# Editing a nanobody against ribosomal protein bS6

The target is small ribosomal subunit protein bS6: MRHYEAMILLTPELNDEQVEATLSRYQKVIQDQGGTVHEAGLWEKGRRPLAYPIRKKTEGIYLLMQFEAEAETPKELDRLLRIDDVVLRHIVLRQDPHEE

The starting binder is a nanobody, numbered sequentially along its chain: EVQLVESGGGLVKPGGSLRLSCAASGFTLSRYFMAWFRQAPGKEREFVSAILGDDLELYARSVKGRFTISRDNAKNSLYLQMNSLRAEDTAVYYCAAVEQGIWALLRQEGLYWGQGTLVTVSS

In silico complex, binder last:
Amino acid sequence: MRHYEAMILLTPELNDEQVEATLSRYQKVIQDQGGTVHEAGLWEKGRRPLAYPIRKKTEGIYLLMQFEAEAETPKELDRLLRIDDVVLRHIVLRQDPHEE
Amino acid sequence: EVQLVESGGGLVKPGGSLRLSCAASGFTLSRYFMAWFRQAPGKEREFVSAILGDDLELYARSVKGRFTISRDNAKNSLYLQMNSLRAEDTAVYYCAAVEQGIWALLRQEGLYWGQGTLVTVSS
Repeated sequence: MRHYEAMILLTPELNDEQVEATLSRYQKVIQDQGGTVHEAGLWEKGRRPLAYPIRKKTEGIYLLMQFEAEAETPKELDRLLRIDDVVLRHIVLRQDPHEE
Repeated sequence: EVQLVESGGGLVKPGGSLRLSCAASGFTLSRYFMAWFRQAPGKEREFVSAILGDDLELYARSVKGRFTISRDNAKNSLYLQMNSLRAEDTAVYYCAAVEQGIWALLRQEGLYWGQGTLVTVSS
């Protein structure tokens, strides 16, 4: 199992229920493949200005997840995020412990 | 050894601009998540801006498109362009780095810090 973090930028047009449903859906993707979600939530409870417009949006909702999974899970997560119409941008990062 | 050295602070009038620089040594900038934080007198240190992974830029609500973060991997340097400065932007600005941790960066846990550079916005 390896450690990952994901940041997902959602369209500002989603209401709170839709945001929570989206976060729950992606947590389930990780869990269904045997992963463990350690933390998941919104980065501060509000819409954030974007540095530049994305798909004509000037705001977005940032979701963060920290999880452990096998290497195939972040690949599947990336695939699903790319095709999700409510996702404006995403990043999925592998965390490596600092080695001494 | 990881070291971060900020520069470019100074006194500026409201509405003015400054460009902060952060020179990094002891590591390759592209392997780290880099950020700017600031601390006004008597206040807690607060997040300003960050650059993550594939050059994803994050900004605090308070700097609403007035500040622009950038980096130059060839010069191993991080920058903060600050425009339309206000009195409430007066603070010591710190460059920070963390190895592979979005949550750690945003929660200020386990970061490497520079010494800070003072920005004073005064009428």

All structures and effects described here are predictions, and none rests on a binding measurement.

## Trial 1: W103K

The CDR3 edit W103K is predicted to diminish binding. The binder's Trp103 lies against target Glu5, Glu39, Leu64 and Gln66, and its backbone hydrogen-bonds to Glu5. Lysine might seem a good partner for the glutamates, but the variant cannot be placed reliably. A broad ring probably suits this surface better than a flexible, charged chain.

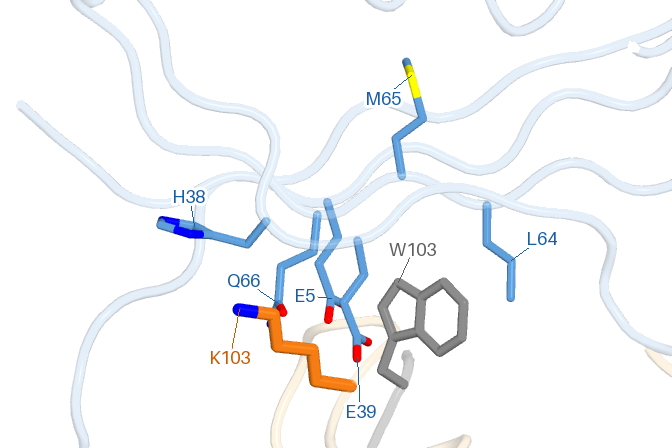
W103K overlaid on the earlier pose, with the old side chain gray, the new one orange, and target residues including Glu5, Glu39, Leu64 and Gln66 blue. These views use one predicted model apiece and draw its polar contacts as dashes; some don't hold up in repeat predictions, and the text doesn't count them.

## Trial 2: L58F

Predicted affinity decreases with L58F in CDR2. The original leucine rests on a hydrophobic patch formed by target Met7, Trp43 and Tyr62. Phenylalanine is also hydrophobic, so its size or shape may be at fault, although the variant's pose is too uncertain to show a clash.

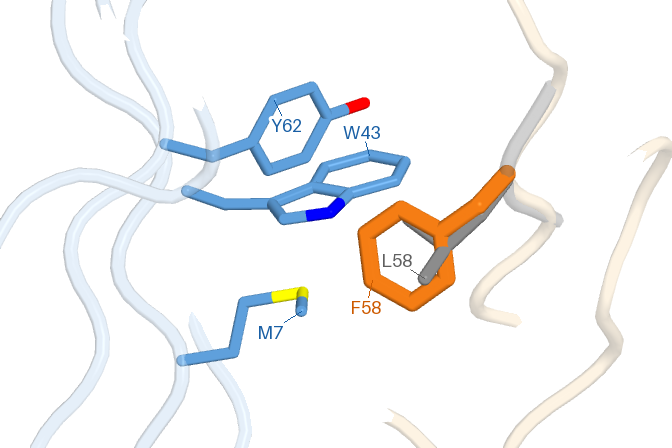
L58F overlaid on the earlier pose, beside target Met7, Trp43 and Tyr62.

## Trial 3: G101M

G101M, in CDR3, scores below the running best. The binder's Gly101 only grazes target Glu5 and Gln95, and the methionine variant has no dependable pose. A long, nonpolar side chain may fit poorly beside these polar residues.

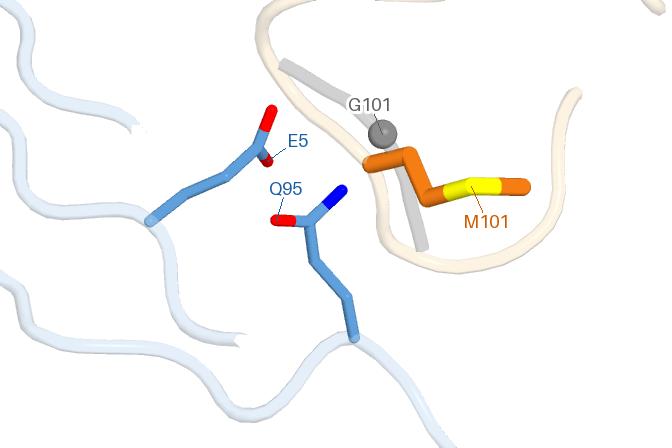
G101M with target Glu5 and Gln95.

## Trial 4: G53E

The CDR2 edit G53E is expected to reduce affinity. The binder's Gly53 makes no lasting contact with the target, and the variant's placement is unresolved, so contacts do not explain the result.

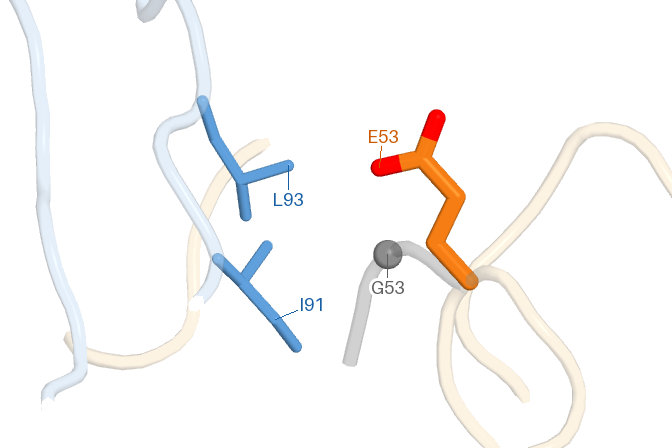
G53E with target Ile91 and Leu93.

## Trial 5: Y32T and R107H

Together, Y32T in CDR1 and R107H in CDR3 are predicted to be deleterious. The binder's Tyr32 has no stable target contact, whereas its Arg107 forms a salt bridge with target Glu39. Histidine, shorter and mostly uncharged, is unlikely to preserve that bridge. No reliable pose emerges, however, and either edit could be responsible.

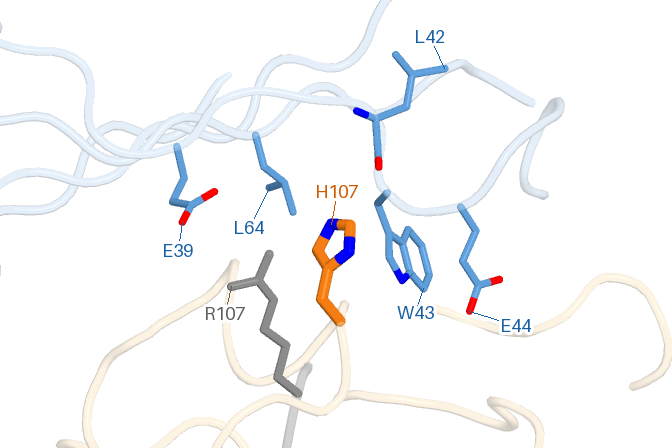
R107H with target Glu39, Leu42, Trp43 and Glu44.

## Trial 6: G101H and L106M

Predicted affinity decreases when CDR3 receives G101H and L106M. Histidine adds bulk near target Glu5 and Gln95, while methionine replaces a leucine that leans on target Trp43. The new contacts are uncertain. Crowding at binder position 101 would agree with trial 3, but the edits cannot be separated.

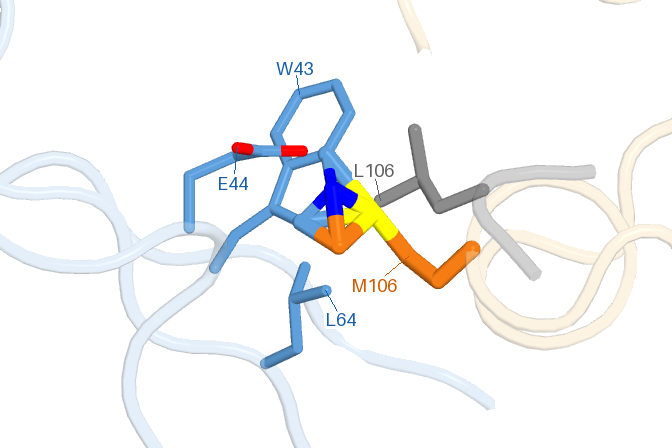
L106M with target Trp43, Glu44 and Leu64.

## Trial 7: Q100N and R107T

The CDR3 pair Q100N and R107T scores below the running best. The binder's Gln100 hydrogen-bonds to target Gln95 through its own backbone, which asparagine could in principle also do. Threonine cannot reproduce the salt bridge to target Glu39. That loss is a plausible cause, though the variant gives no trustworthy pose to examine.

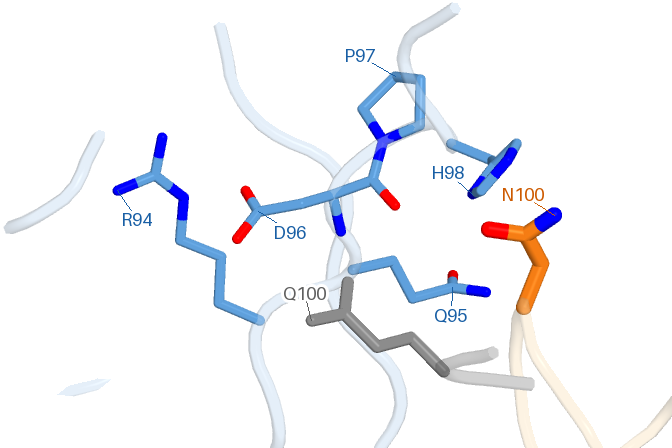
Q100N overlaid on the earlier pose, beside the target segment from Arg94 to His98.

## Trial 8: G53Y and W103M

Combining G53Y in CDR2 with W103M in CDR3 is predicted to diminish binding. Methionine removes the ring that covers target Leu64 and its polar neighbors, and tyrosine replaces a glycine that may help shape the binder's loop. Both positions have already fared poorly in single edits, and this variant has no clear binding geometry.

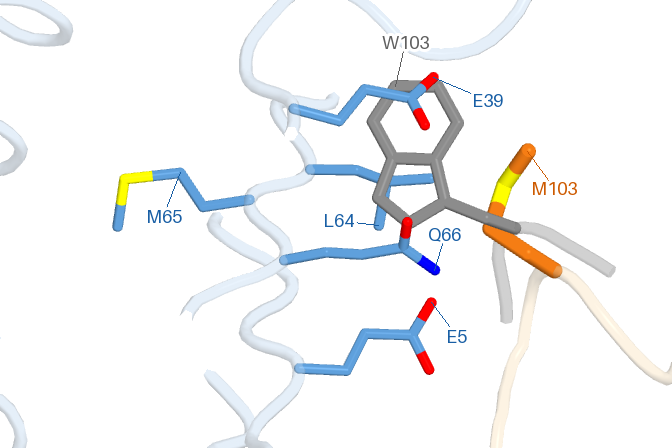
W103M with target Glu5, Glu39, Leu64 and Gln66.

## Trial 9: L52Q and Y59K

L52Q and Y59K, both in CDR2, are together expected to reduce affinity. In the running best, binder Leu52 touches target Met7, and binder Tyr59 touches target Ala51. Glutamine and lysine presumably suit these nonpolar partners less well, although their contacts cannot be assigned. The starting design remains the running best.

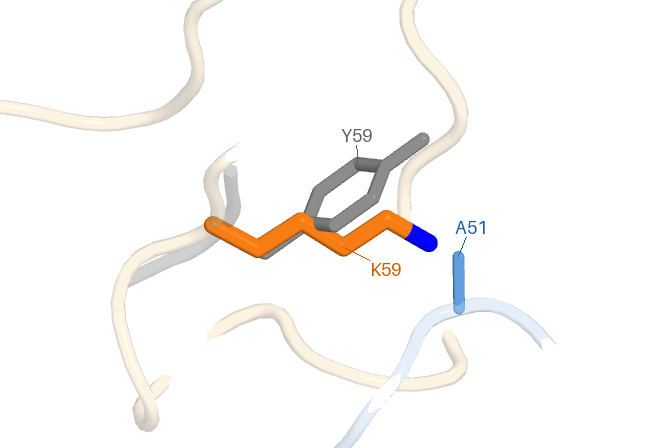
Y59K overlaid on the earlier pose, beside target Ala51.

## Trial 10: L52I, Q100N and G101S

Predicted affinity increases with L52I, Q100N and G101S, and all three are carried forward. In CDR3, Asn100 hydrogen-bonds to the backbone of target Arg94, replacing the earlier bond to Gln95. Ser101 hydrogen-bonds to target Glu5, which glycine only brushed. In CDR2, Ile52 gives up leucine's contact with target Met7 and just reaches Ile91.

The pose also shifts. Binder Asp55 gains a salt bridge with target Arg89, and binder Arg61 bonds to the backbone of target Arg47. Meanwhile, binder Trp103 stops packing against target Glu5, and binder Arg107 loses its bridge to Glu39. Short polar side chains appear to suit this part of CDR3, but no single edit can be credited.

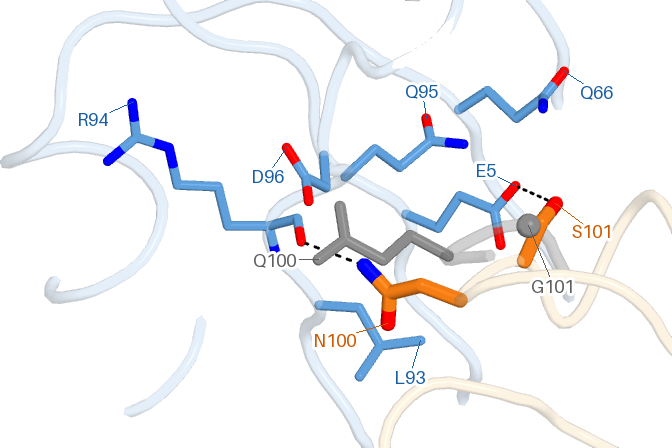
Q100N and G101S with target Glu5, Arg94 and Gln95.

## Trial 11: R107L

R107L is predicted to be strongly deleterious. In the running best, this CDR3 arginine hydrogen-bonds to the backbone of target Leu42. Leucine's side chain cannot do so, and the variant has no settled pose. This lone edit suggests that arginine's reach, charge or hydrogen bonding matters even without the salt bridge.

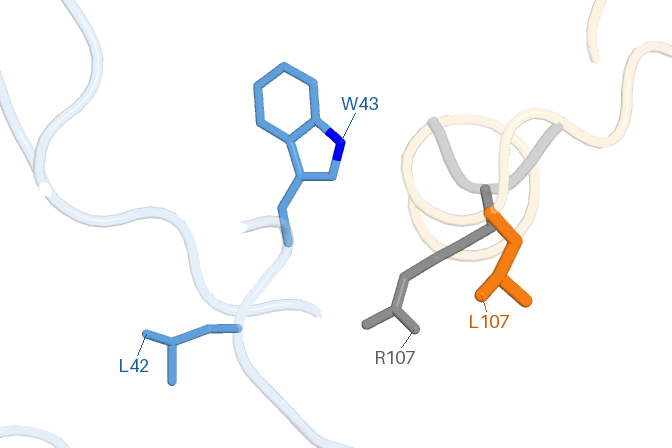
R107L overlaid on the earlier pose, beside target Leu42 and Trp43.

## Trial 12: L58V, S101F and R107I

The combination of L58V, S101F and R107I scores far below the running best. Valine shortens the CDR2 side chain lying on target Trp43 and Tyr62. The CDR3 edits remove the groups that hydrogen-bond to target Glu5 and the Leu42 backbone. New contacts are unresolved, and trial 11 suggests that losing the arginine could be enough by itself.

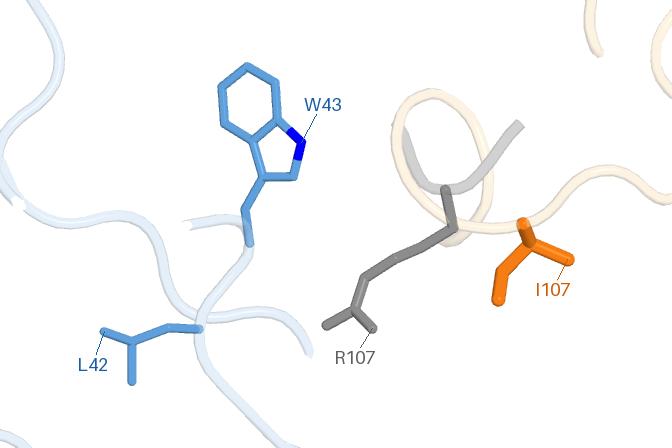
R107I overlaid on the earlier pose, beside target Leu42 and Trp43.

## Trial 13: W103F

W103F is predicted to boost binding and joins the running best. Phenylalanine keeps this CDR3 position's backbone hydrogen bond to target Glu5 and its packing against Glu39, Leu64 and Gln66, while adding packing against Glu5 and Met65.

Elsewhere, binder Leu58 regains target Met7, and binder Arg107 recovers its salt bridge with Glu39. Binder Tyr59 and Lys64 lose their contacts with target Ala51 and Pro49, respectively. The smaller ring probably seats better while keeping the flat face that lysine and methionine lack.

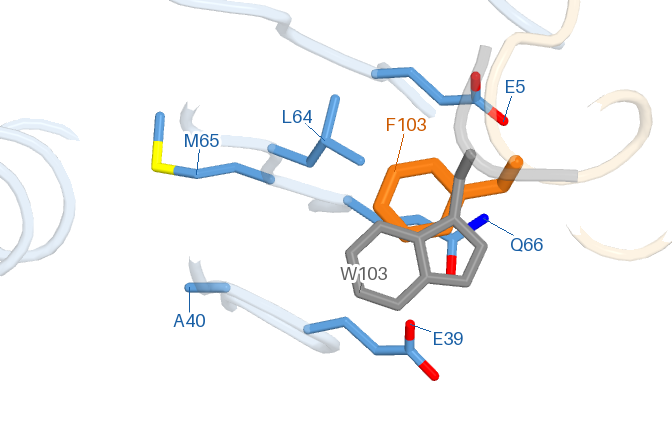
W103F with target Glu5, Glu39, Leu64, Met65 and Gln66.

## Trial 14: E57Y, I102Q and F103Y

Predicted affinity decreases sharply with E57Y in CDR2 plus I102Q and F103Y in CDR3. Binder Glu57 only skims target Tyr62, but binder Ile102 sits on target Met7 and Leu93, and its backbone bonds to Glu5. Glutamine would bring an amide onto that hydrophobic surface, while tyrosine adds a hydroxyl to the ring beside target Leu64. The variant cannot be positioned with confidence, and each edit's share is unknown.

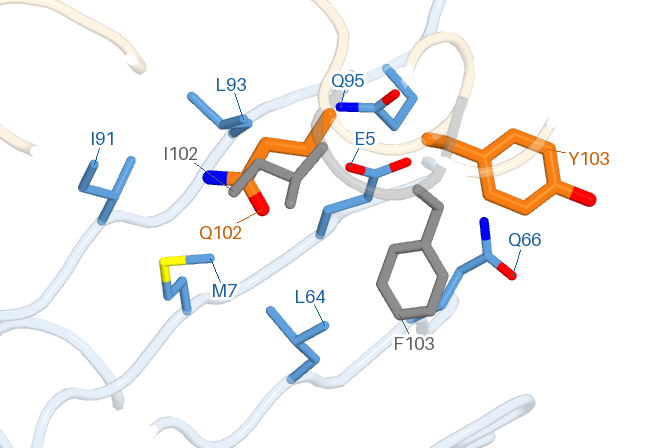
F103Y and I102Q overlaid on the earlier pose, beside target Glu5, Met7, Leu64 and Leu93.

## Trial 15: L58V, Y59H and S101L

L58V, Y59H and S101L together are expected to reduce affinity greatly. In CDR2, Leu58 contacts target Met7, Trp43 and Tyr62, whereas Tyr59 now hardly reaches Trp43. In CDR3, leucine removes the hydroxyl that bonds to target Glu5. No convincing pose results. The causes are mixed, but every variant so far with a large residue at binder position 101 has lost ground.

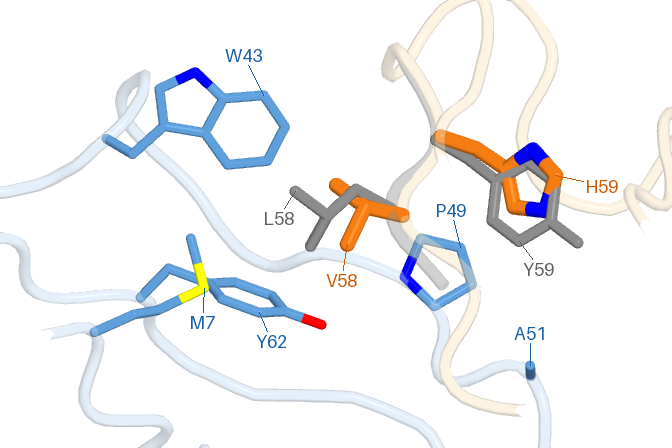
L58V and Y59H overlaid on the earlier pose, beside target Met7, Trp43, Ala51 and Tyr62.

## Trial 16: I102H and R107Y

The CDR3 edits I102H and R107Y are jointly predicted to diminish binding severely. Histidine puts a polar ring where isoleucine meets target Met7 and Leu93, and tyrosine lacks the charge to pair with target Glu39. Either change could be costly, and the modelled complex is too uncertain to distinguish them.

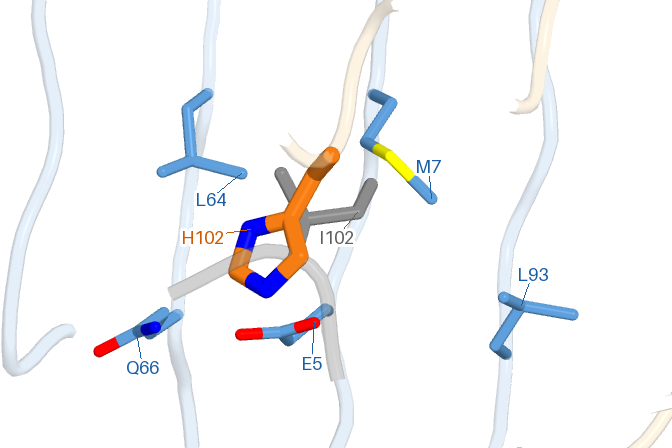
I102H with target Glu5, Met7 and Leu93.

## Trial 17: I102V and R107F

With I102V and R107F, the design scores far below the running best. Valine trims just one carbon from the CDR3 side chain on target Met7 and Leu93, whereas phenylalanine rules out the salt bridge to Glu39. The new contacts are unknown. Arginine's loss seems the likelier cause, so this trial says little about valine alone.

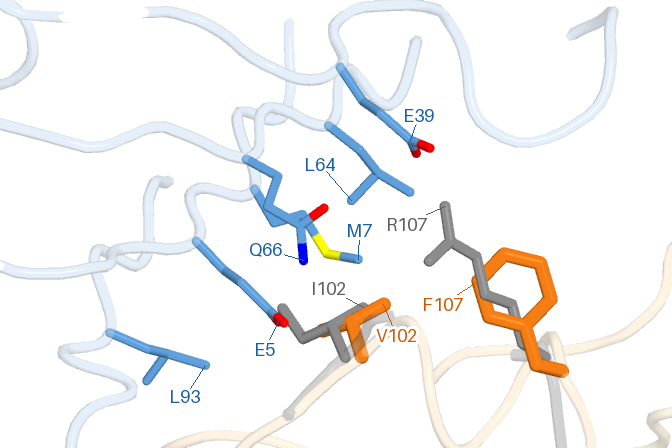
I102V and R107F overlaid on the earlier pose, beside target Met7, Glu39 and Leu93.

## Trial 18: N100L and F103Y

Pairing N100L with F103Y in CDR3 is predicted to be deleterious. Binder Leu100 keeps the backbone bond to target Gln95 but loses asparagine's bond to the Arg94 backbone. Binder Tyr103 retains phenylalanine's contacts and adds hydrogen bonds to the backbone of target Leu64 and Met65. Binder Lys64 also gains packing against target Pro49, as does binder Ile102 against target Leu64.

Added contacts therefore need not improve a design. The lost asparagine bond may outweigh them, or the tyrosine hydroxyl may not repay the cost of leaving water.

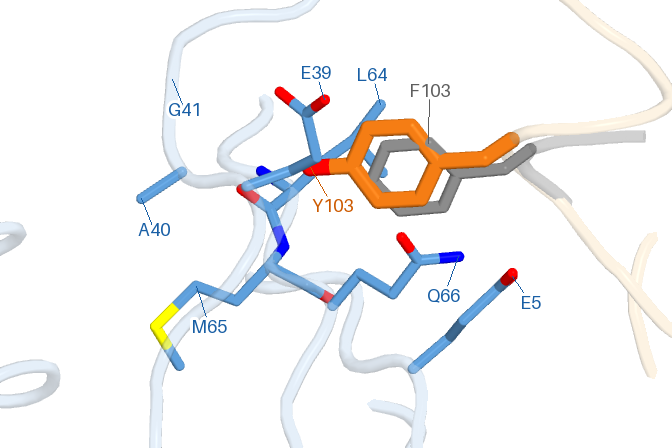
F103Y with target Glu39, Leu64, Met65 and Gln66.

## Trial 19: D55E and L58P

The CDR2 edits D55E and L58P are together expected to enhance affinity, and both are kept. Locally, contacts are lost. Binder Glu55 only brushes target Arg89 and His90, where aspartate made a salt bridge with Arg89. Binder Pro58 stays against target Trp43 and Tyr62 but leaves Met7.

The gains lie elsewhere: binder Ile52, Tyr59 and Lys64 now rest on target Met7, Ala51 and Pro49, respectively. Proline restricts the backbone and may hold the loop in a shape that favors these contacts, though its effect is not isolated from that of D55E.

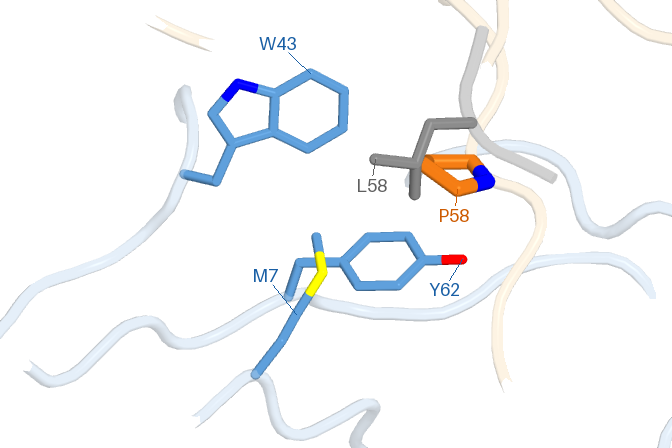
L58P with target Met7, Trp43 and Tyr62.

## The final design

The best design overall carries L52I, D55E, L58P, Q100N, G101S and W103F. It scores far above the start, and its interface is predicted with confidence.

Its sequence is: EVQLVESGGGLVKPGGSLRLSCAASGFTLSRYFMAWFRQAPGKEREFVSAIIGDELEPYARSVKGRFTISRDNAKNSLYLQMNSLRAEDTAVYYCAAVENSIFALLRQEGLYWGQGTLVTVSS

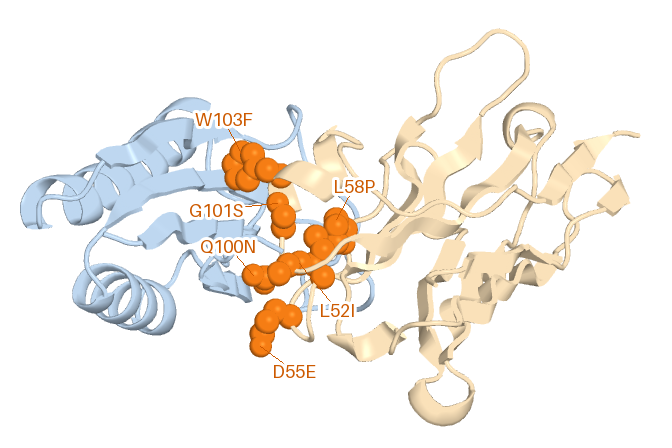
The final complex, with the target pale blue, the binder pale orange and side chains that differ from the start as orange spheres.

## What this target wants from a binder

The predictions favor hydrophobic cover for the target's strands and the nearby Trp43. Binder Ile52, Leu56 and Ile102 gather around target Met7, binder Phe33 and Ile102 cover target Leu93, and binder Phe47, Pro58 and Leu106 meet target Trp43. Binder Tyr59 extends the interface onto the target loop from Pro49 to Ala51, and the framework's Lys64 pairs with target Glu59. Most of these roles are read from the model without a separate test.

Single edits give the clearest guidance in CDR3. Position 103 favors an aromatic ring against target Leu64 and its neighbors, with phenylalanine preferred to tryptophan. Position 107 favors arginine, which can reach target Glu39 or the Leu42 backbone. Combined edits also support short polar side chains, with Asn100 bonding to the target's Arg94 backbone and Ser101 to its Glu5, as well as Pro58 alongside Glu55 in CDR2.

In the binder, the predictions disfavor replacing Arg107, adding bulk at 53 or 101, and placing phenylalanine at 58 or lysine at 103. Polar replacements at 52 and 102 also look unfavorable, although they appear only alongside other edits.